Minibinder variants against sunflower lipid-transfer protein AP10

The target is the non-specific lipid-transfer protein AP10 from Helianthus annuus.

Target sequence: ITCNDVTGNLTPCLPYLRSGGKPTPACCAGAKKLLGATRTQADRRTACKCAKTAAPQLKVRPDMASSLPGKCGISTSIPINPNVNCNTIP

Starting binder sequence: SHHSLSSNTLEIYISILLQFLRDLGIEEGIRVADELERLRRRVRESPHPSSREYMRIAMEAVRYIERNVKKELGDYYEIFRDIKRELRRAQ

Computed backbone of the complex, before any changes:
């Protein structure tokens, strides 16, 4: 998985991530596709690092990012916050 | 007033702009996104990838969106405007 894959799949989420409200069906589909594409620990750690790097440049709100899985019905144990150490996620 | 954009920032913006092109729902937008993706890969794989070459790709995507989208970008409008503004300042 590449950072381009992460960014591309989550692009439909940017209006929600920047401004709140509800994620669109396209956003949730992109998030689900990214989850399915990150099957290994290495993929999940890479995606984490990509998202951490991109989030401040794209003015992503941390509270919206942490709420995204729940709003899309995605079950994950991966912590989504700006302070996560990506090398510790399973 | 400033600033050069890093290659990393430009790659992030290109990824977003190419997804906007794919989401336009027209076949030509998809073909343009595919062609610009091929160009980006060529720059990344070149001996001396430069932010100027990435800038050219990003601006081509911006110009296509501006010229060929007759409908509102919808939820993407503010993000597109912000990216366009940053690219033009750095140009």
């Amino acid at each position: 998985i590449t950072c381009n894959d992460v960014t591309g799949n989550l692009t439909p989420c940017l209006p929600y991530l920047r401004s709140g409200g509800k994620p669109t069906p396209a956003c949730c589909a992109g998030a689900k596709k990214l989850l399915g594409a990150t099957r290994t620990q290495a993929d999940r750690r890479t995606a984490c690092k990509c998202a951490k790097t991109a989030a401040p440049q794209l003015k992503v709100r941390p509270d919206m990012a942490s709420s995204l899985p729940g709003k899309c019905g995605i079950s994950t144990s991966i912590p989504i916050n700006p302070n996560v150490n990506c090398n510790t996620i399973p | 007033s400033h600033h050069s954009l890093s290659s990393n920032t430009l790659e992030i913006y290109i990824s977003i702009l190419l997804q906007f092109l794919r989401d336009l729902g027209i076949e030509e937008g998809i073909r343009v996104a595919d062609e610009l993706e091929r160009l980006r890969r060529r720059v990344r794989e070149s001996p001396h990838p430069s932010s100027r070459e990435y800038m050219r790709i990003a601006m081509e995507a911006v110009r296509y969106i501006e010229r060929n989208v007759k409908k509102e970008l919808g939820d993407y409008y503010e993000i597109f405007r912000d990216i366009k503004r940053e690219l033009r300042r750095a140009q």

All structures and effects on binding are a prediction model's estimates, presumably reasonable but not measured.

Trial 1. Asp82Gln, in binder helix 4, gives a large predicted loss against the starting design. Asp82 forms a salt bridge with target Arg18, and with glutamine there the binder can no longer be placed on the target with confidence. Glutamine can still make hydrogen bonds, but it is longer and neutral, so the missing negative charge is a likely cause. The starting design remains the running best.

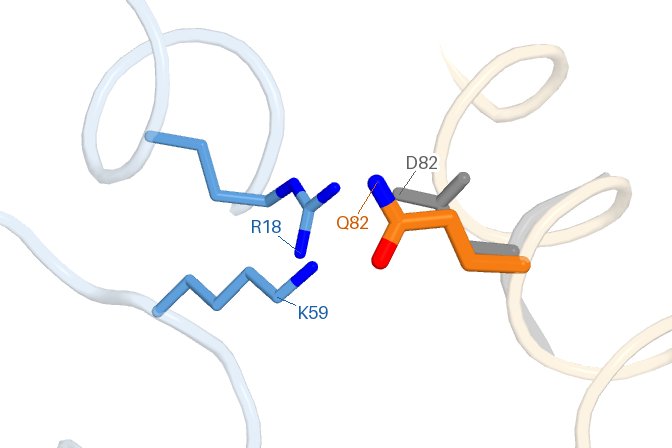
Binder Asp82Gln is laid onto the earlier design's pose, with the old side chain in gray, the new one in orange, and target Arg18 and Lys59 in blue. Each close-up shows one of several predicted models, with close polar atoms joined by dashes; the text follows the consensus of the predictions, so the two can differ.

Trial 2. Gln19Gly, in binder helix 1, ranks worse than the running best. Gln19 rests against target Thr11, whereas the glycine variant has no dependable predicted position on the target. Glycine removes the side chain altogether and tends to loosen a helix, and either effect could account for the loss.

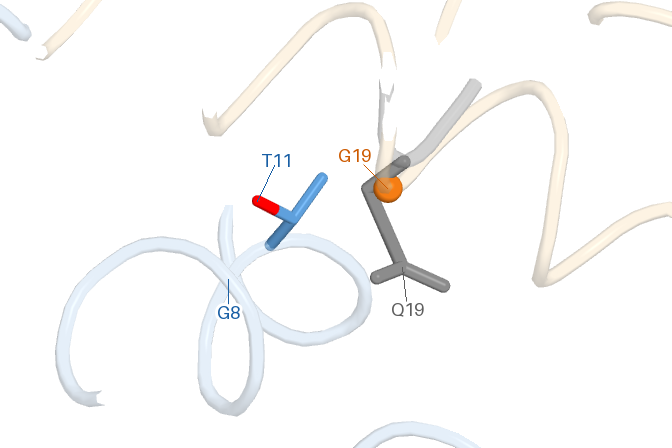
Binder Gln19Gly is shown with target Gly8 and Thr11.

Trial 3. Ile16Tyr is far inferior to the running best by the score. Ile16 projects from binder helix 1 onto a largely nonpolar patch made of target Thr7, Leu14 and Leu58. With tyrosine, the arrangement of the complex becomes uncertain. A long, rigid ring ending in a hydroxyl probably fits poorly where a compact aliphatic group sits.

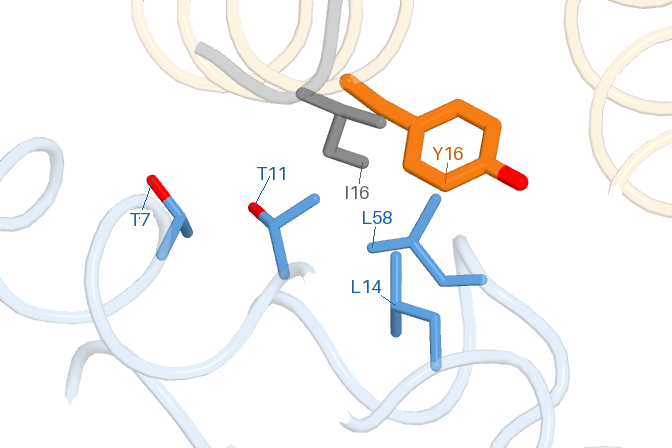
Binder Ile16Tyr is shown with target Thr7, Thr11, Leu14 and Leu58.

Trial 4. Ile16His, at the same binder position, also ranks far worse. No reliable arrangement takes the place of the isoleucine's packing against target Thr7, Leu14 and Leu58. Histidine is smaller than tyrosine but is still a flat ring, and leucine side chains offer its nitrogens no hydrogen bonds. Both shape and polarity may count against it.

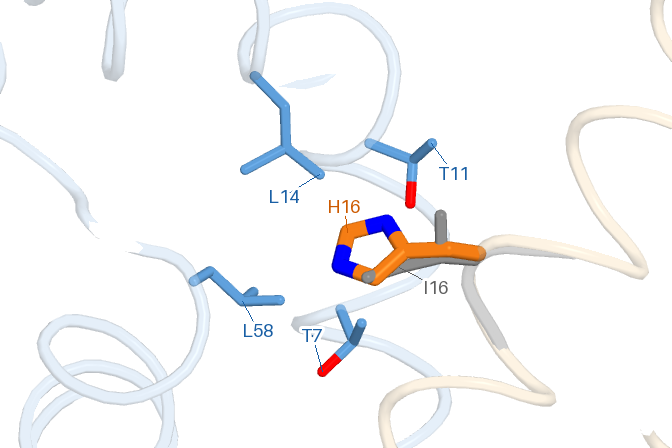
Binder Ile16His is laid onto the earlier design's pose beside target Thr7, Thr11, Leu14 and Leu58.

Trial 5. Ile16Trp brings a predicted loss, though a smaller one than tyrosine or histidine. The binder again lacks a well-defined placement once the isoleucine facing target Thr7, Leu14 and Leu58 is gone. Rings appear to suit this patch poorly. Bulk alone cannot set their order, since the largest does the least harm, and the contacts do not explain why.

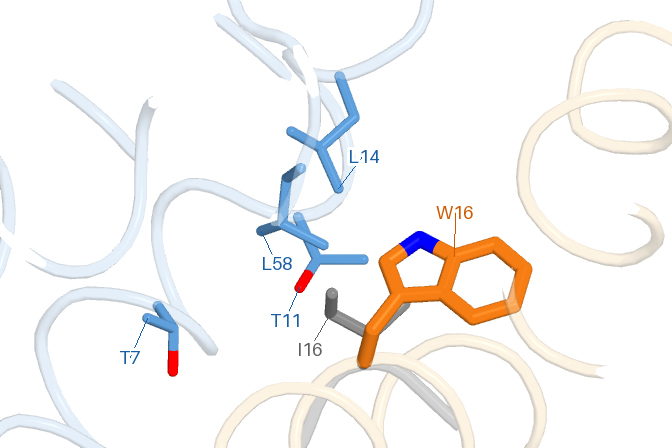
Binder Ile16Trp appears alongside target Thr7, Thr11, Leu14 and Leu58.

Trial 6. With Asp82Ser in helix 4, the binder ranks worse than the running best. The replacement removes the carboxylate that pairs with target Arg18, and the predicted complex is too uncertain to show what serine touches. A short, neutral side chain is presumably a poor substitute for a charge opposite arginine.

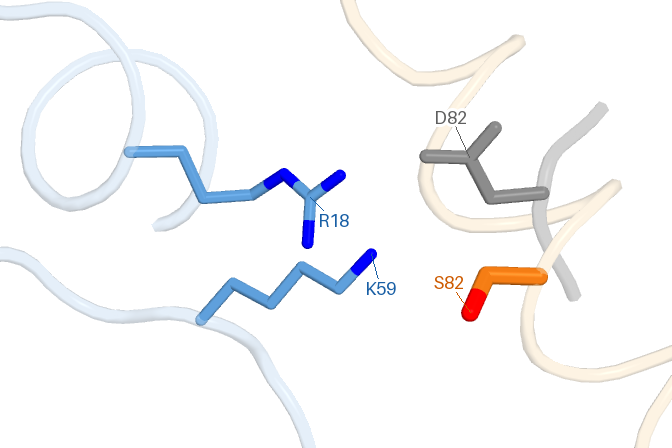
Binder Asp82Ser is shown with target Arg18 and Lys59.

Trial 7. Asp82Asn produces a large predicted loss. Asparagine has nearly the size and shape of aspartate, but it cannot form the salt bridge to target Arg18, and the binder's position becomes doubtful. This near match is the best evidence that the charge itself matters. Why serine costs less than either amide remains unexplained.

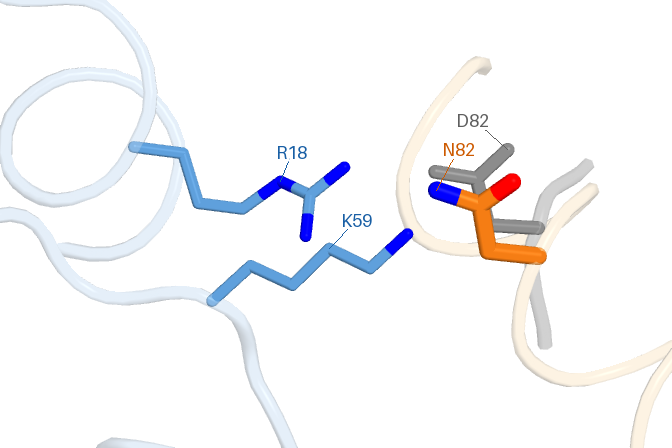
Binder Asp82Asn appears alongside target Arg18 and Lys59.

Trial 8. Ile79Glu, in binder helix 4, ranks far worse than the running best. Ile79 lies against target Leu14, Pro15 and Arg18, while the glutamate variant yields no trustworthy complex. An acid could in principle pair with the arginine, but here it would also sit beside leucine and proline. The cost of shielding a charge from water on that surface probably outweighs any attraction.

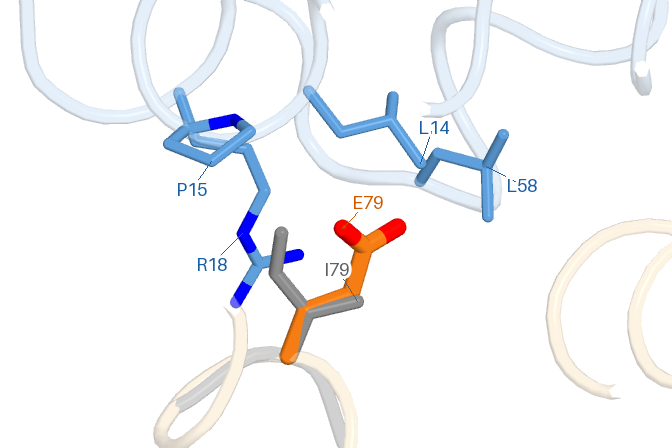
Binder Ile79Glu is laid onto the earlier design's pose beside target Leu14, Pro15, Arg18 and Leu58.

Trial 9. Ile79Asn is likewise far inferior by the score. The isoleucine that meets target Leu14, Pro15 and Arg18 gives way to a neutral amide, and the prediction again leaves the binder's placement unresolved. Charge therefore seems not to be the whole problem with glutamate. Both replacements give up hydrophobic surface, which is the simpler explanation.

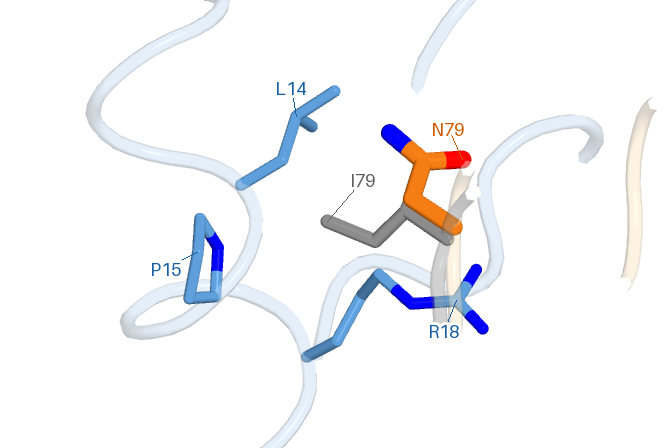
Binder Ile79Asn is laid onto the earlier design's pose beside target Leu14, Pro15 and Arg18.

Trial 10. Gln19Ser leaves the ranking essentially unchanged. Serine sits against target Thr11 as glutamine does, so a long side chain appears unnecessary at this point on binder helix 1. Set beside the glycine result, this suggests that even a small side chain supplies enough contact or backbone restraint. The running best keeps Gln19.

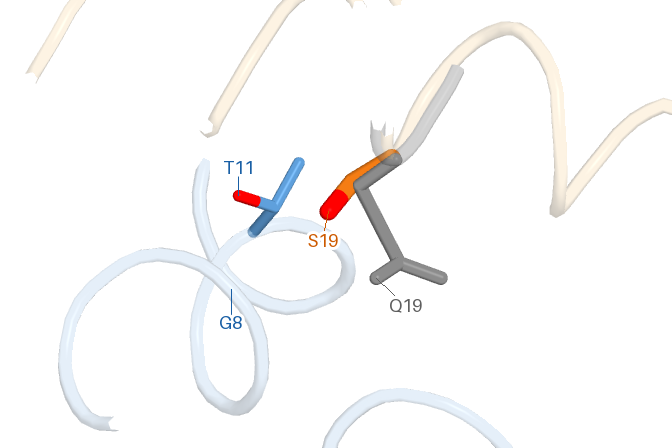
Binder Gln19Ser is shown with target Gly8 and Thr11.

Trial 11. Glu11Asn, in binder helix 1, gives a predicted gain. The old and new side chains both only graze target Asn4, so the contacts do not explain the result. Removing a negative charge or shortening a flexible side chain at the rim of the interface may help, but that is conjecture. The replacement is carried forward, and this variant becomes the running best.

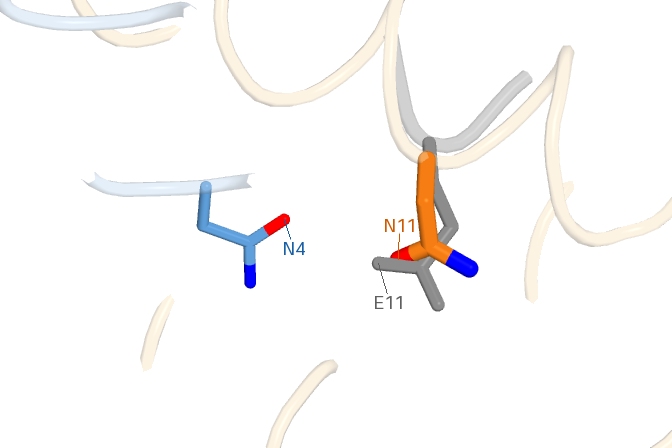
Binder Glu11Asn is shown with target Asn4.

Trial 12. Ile79Glu, now made in the binder carrying Asn11, again ranks far worse than the running best. As in trial 8, an acid replaces the nonpolar side chain facing target Leu14, Pro15 and Arg18, and no convincing arrangement emerges. The change at the rim evidently does not offset the apparent mismatch on helix 4, and the binder keeps Ile79.

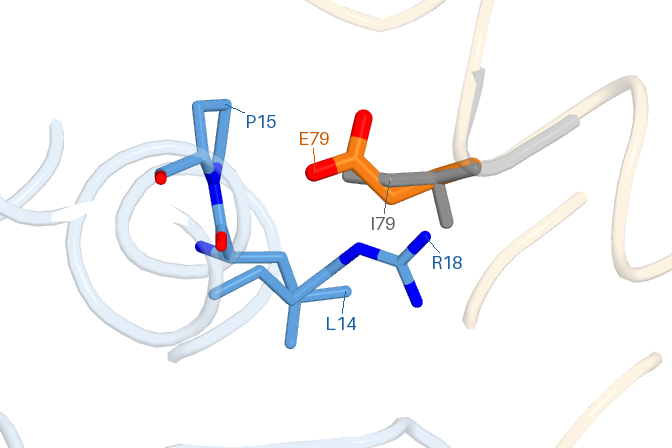
Binder Ile79Glu is laid onto the earlier design's pose beside target Leu14, Pro15 and Arg18.

Trial 13. Ile16Val is far superior to the running best by the score. Valine keeps the contacts with target Leu14 and Leu58 and drops the one with target Thr7. Like isoleucine it is nonpolar and branched near the backbone, but it has one carbon fewer. Together with the losses for all three rings, this suggests a tight space where a smaller aliphatic group lets helix 1 settle more comfortably. Val16 joins Asn11 in the running best.

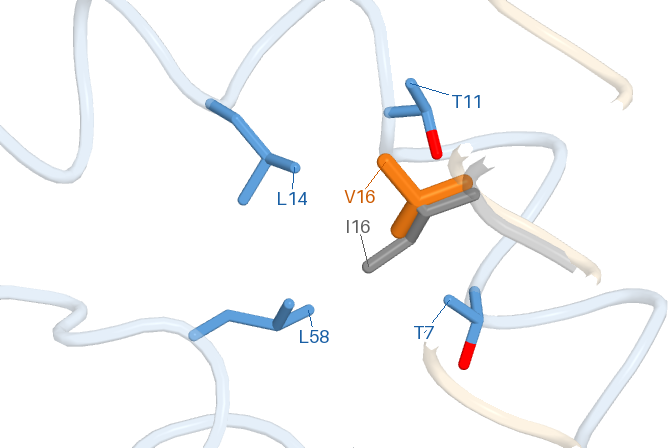
Binder Ile16Val is shown with target Thr7, Thr11, Leu14 and Leu58.

Trial 14. Phe20Ile, one turn further along binder helix 1, ranks better. Phenylalanine presses against target Thr11, which isoleucine only brushes. On helix 4, binder Ile79 also loses its packing against target Leu14 and Pro15. The gain thus comes with less contact, and the contacts alone do not account for it. One possibility is that removing the ring relieves crowding and lets the helices shift. Ile20 is carried forward with Asn11 and Val16.

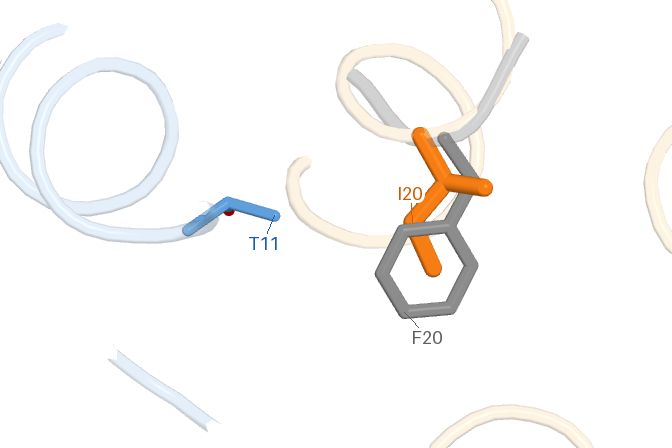
Binder Phe20Ile appears alongside target Thr11.

Trial 15. Asn8Asp, in binder helix 1, is about level with the running best by the score. Asparagine makes only glancing contact with target Thr53, and aspartate has no consistent partner on the target. The added charge probably stays in water, where it has little effect. The binder keeps Asn8.

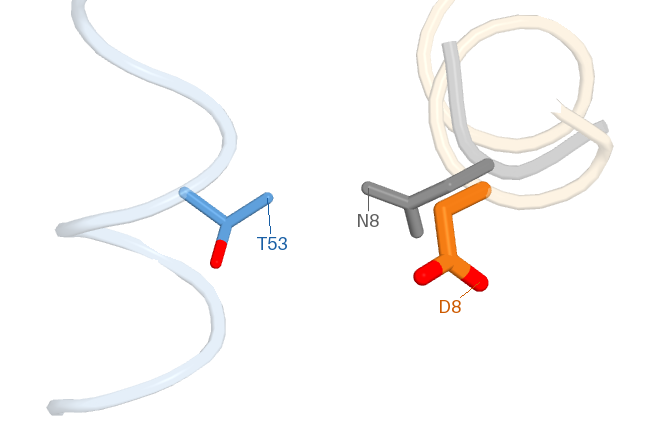
Binder Asn8Asp is shown with target Thr53.

Trial 16. Glu78Gln, in binder helix 4, brings no clear predicted gain or loss. Glutamate lies at the edge of contact with target Arg18 and Ser19, and glutamine retains only the faint contact with the arginine. Unlike binder Asp82, this acid forms no salt bridge with the target, which may be why its charge is dispensable. The replacement is not carried forward.

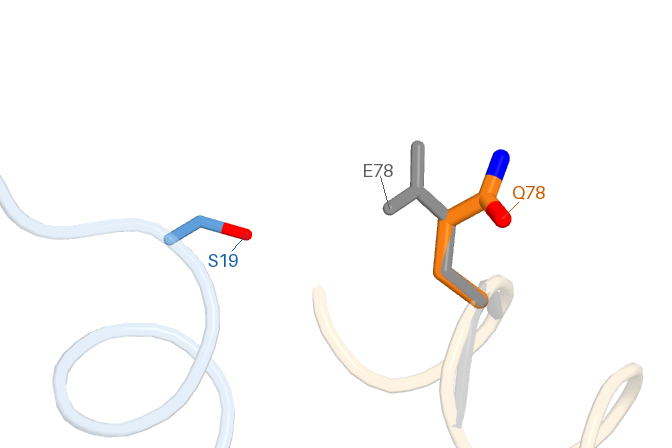
Binder Glu78Gln is shown with target Ser19.

The best design overall is the variant from trial 14, Glu11Asn + Ile16Val + Phe20Ile. It ranks far better than the starting design, and its interface is predicted with confidence.

Final binder sequence: SHHSLSSNTLNIYISVLLQILRDLGIEEGIRVADELERLRRRVRESPHPSSREYMRIAMEAVRYIERNVKKELGDYYEIFRDIKRELRRAQ

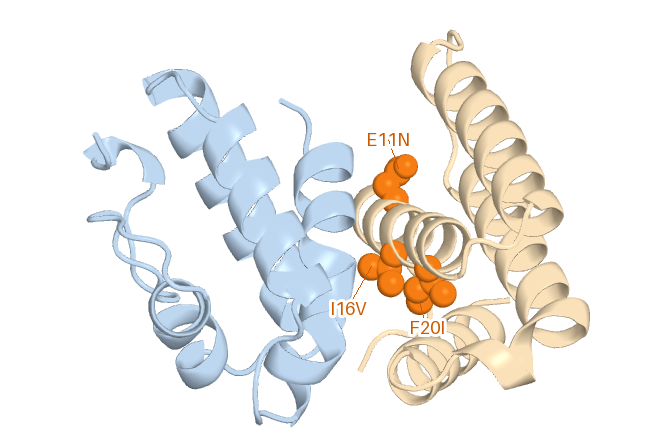
The whole final complex is shown with the target in pale blue, the binder in pale orange, and the side chains from Glu11Asn + Ile16Val + Phe20Ile as orange spheres.

For this target, the predictions favor a binder that covers a mostly helical surface with nonpolar side chains and adds polar partners around them. On binder helix 1, Ile12 meets target Ala54, Gln57 and Leu58. Binder Tyr13 also meets target Leu58, and binder Val16 lies against target Leu14 and Leu58. Binder Ser15 rests on target Thr7 and hydrogen-bonds to target Asn4, which also pairs with Arg40 from binder helix 2. Binder Asp75, in a loop, contacts target Pro15, while Tyr76 on binder helix 4 covers target Thr11, Pro12 and Pro15. Of these binder positions only 16 is varied, so the roles of the others rest on the modelled structure alone.

Among the binder positions tested, the clearest predicted preferences are a small aliphatic side chain at 16, a hydrophobic one at 79 and a negative charge at 82. In the final model, binder Asp82 forms salt bridges with both target Arg18 and Lys59. Binder Ile79 there packs only against target Arg18, and the evidence for its preference comes from designs that still have Phe20. Binder position 19 accepts glutamine or serine opposite target Thr11. The predictions also favor asparagine over glutamate at binder position 11 and isoleucine over phenylalanine at 20, and they are indifferent to the acid and amide swaps at 8 and 78. In the binder, they disfavor rings at 16, glycine at 19, polar or acidic side chains at 79, and neutral replacements for Asp82.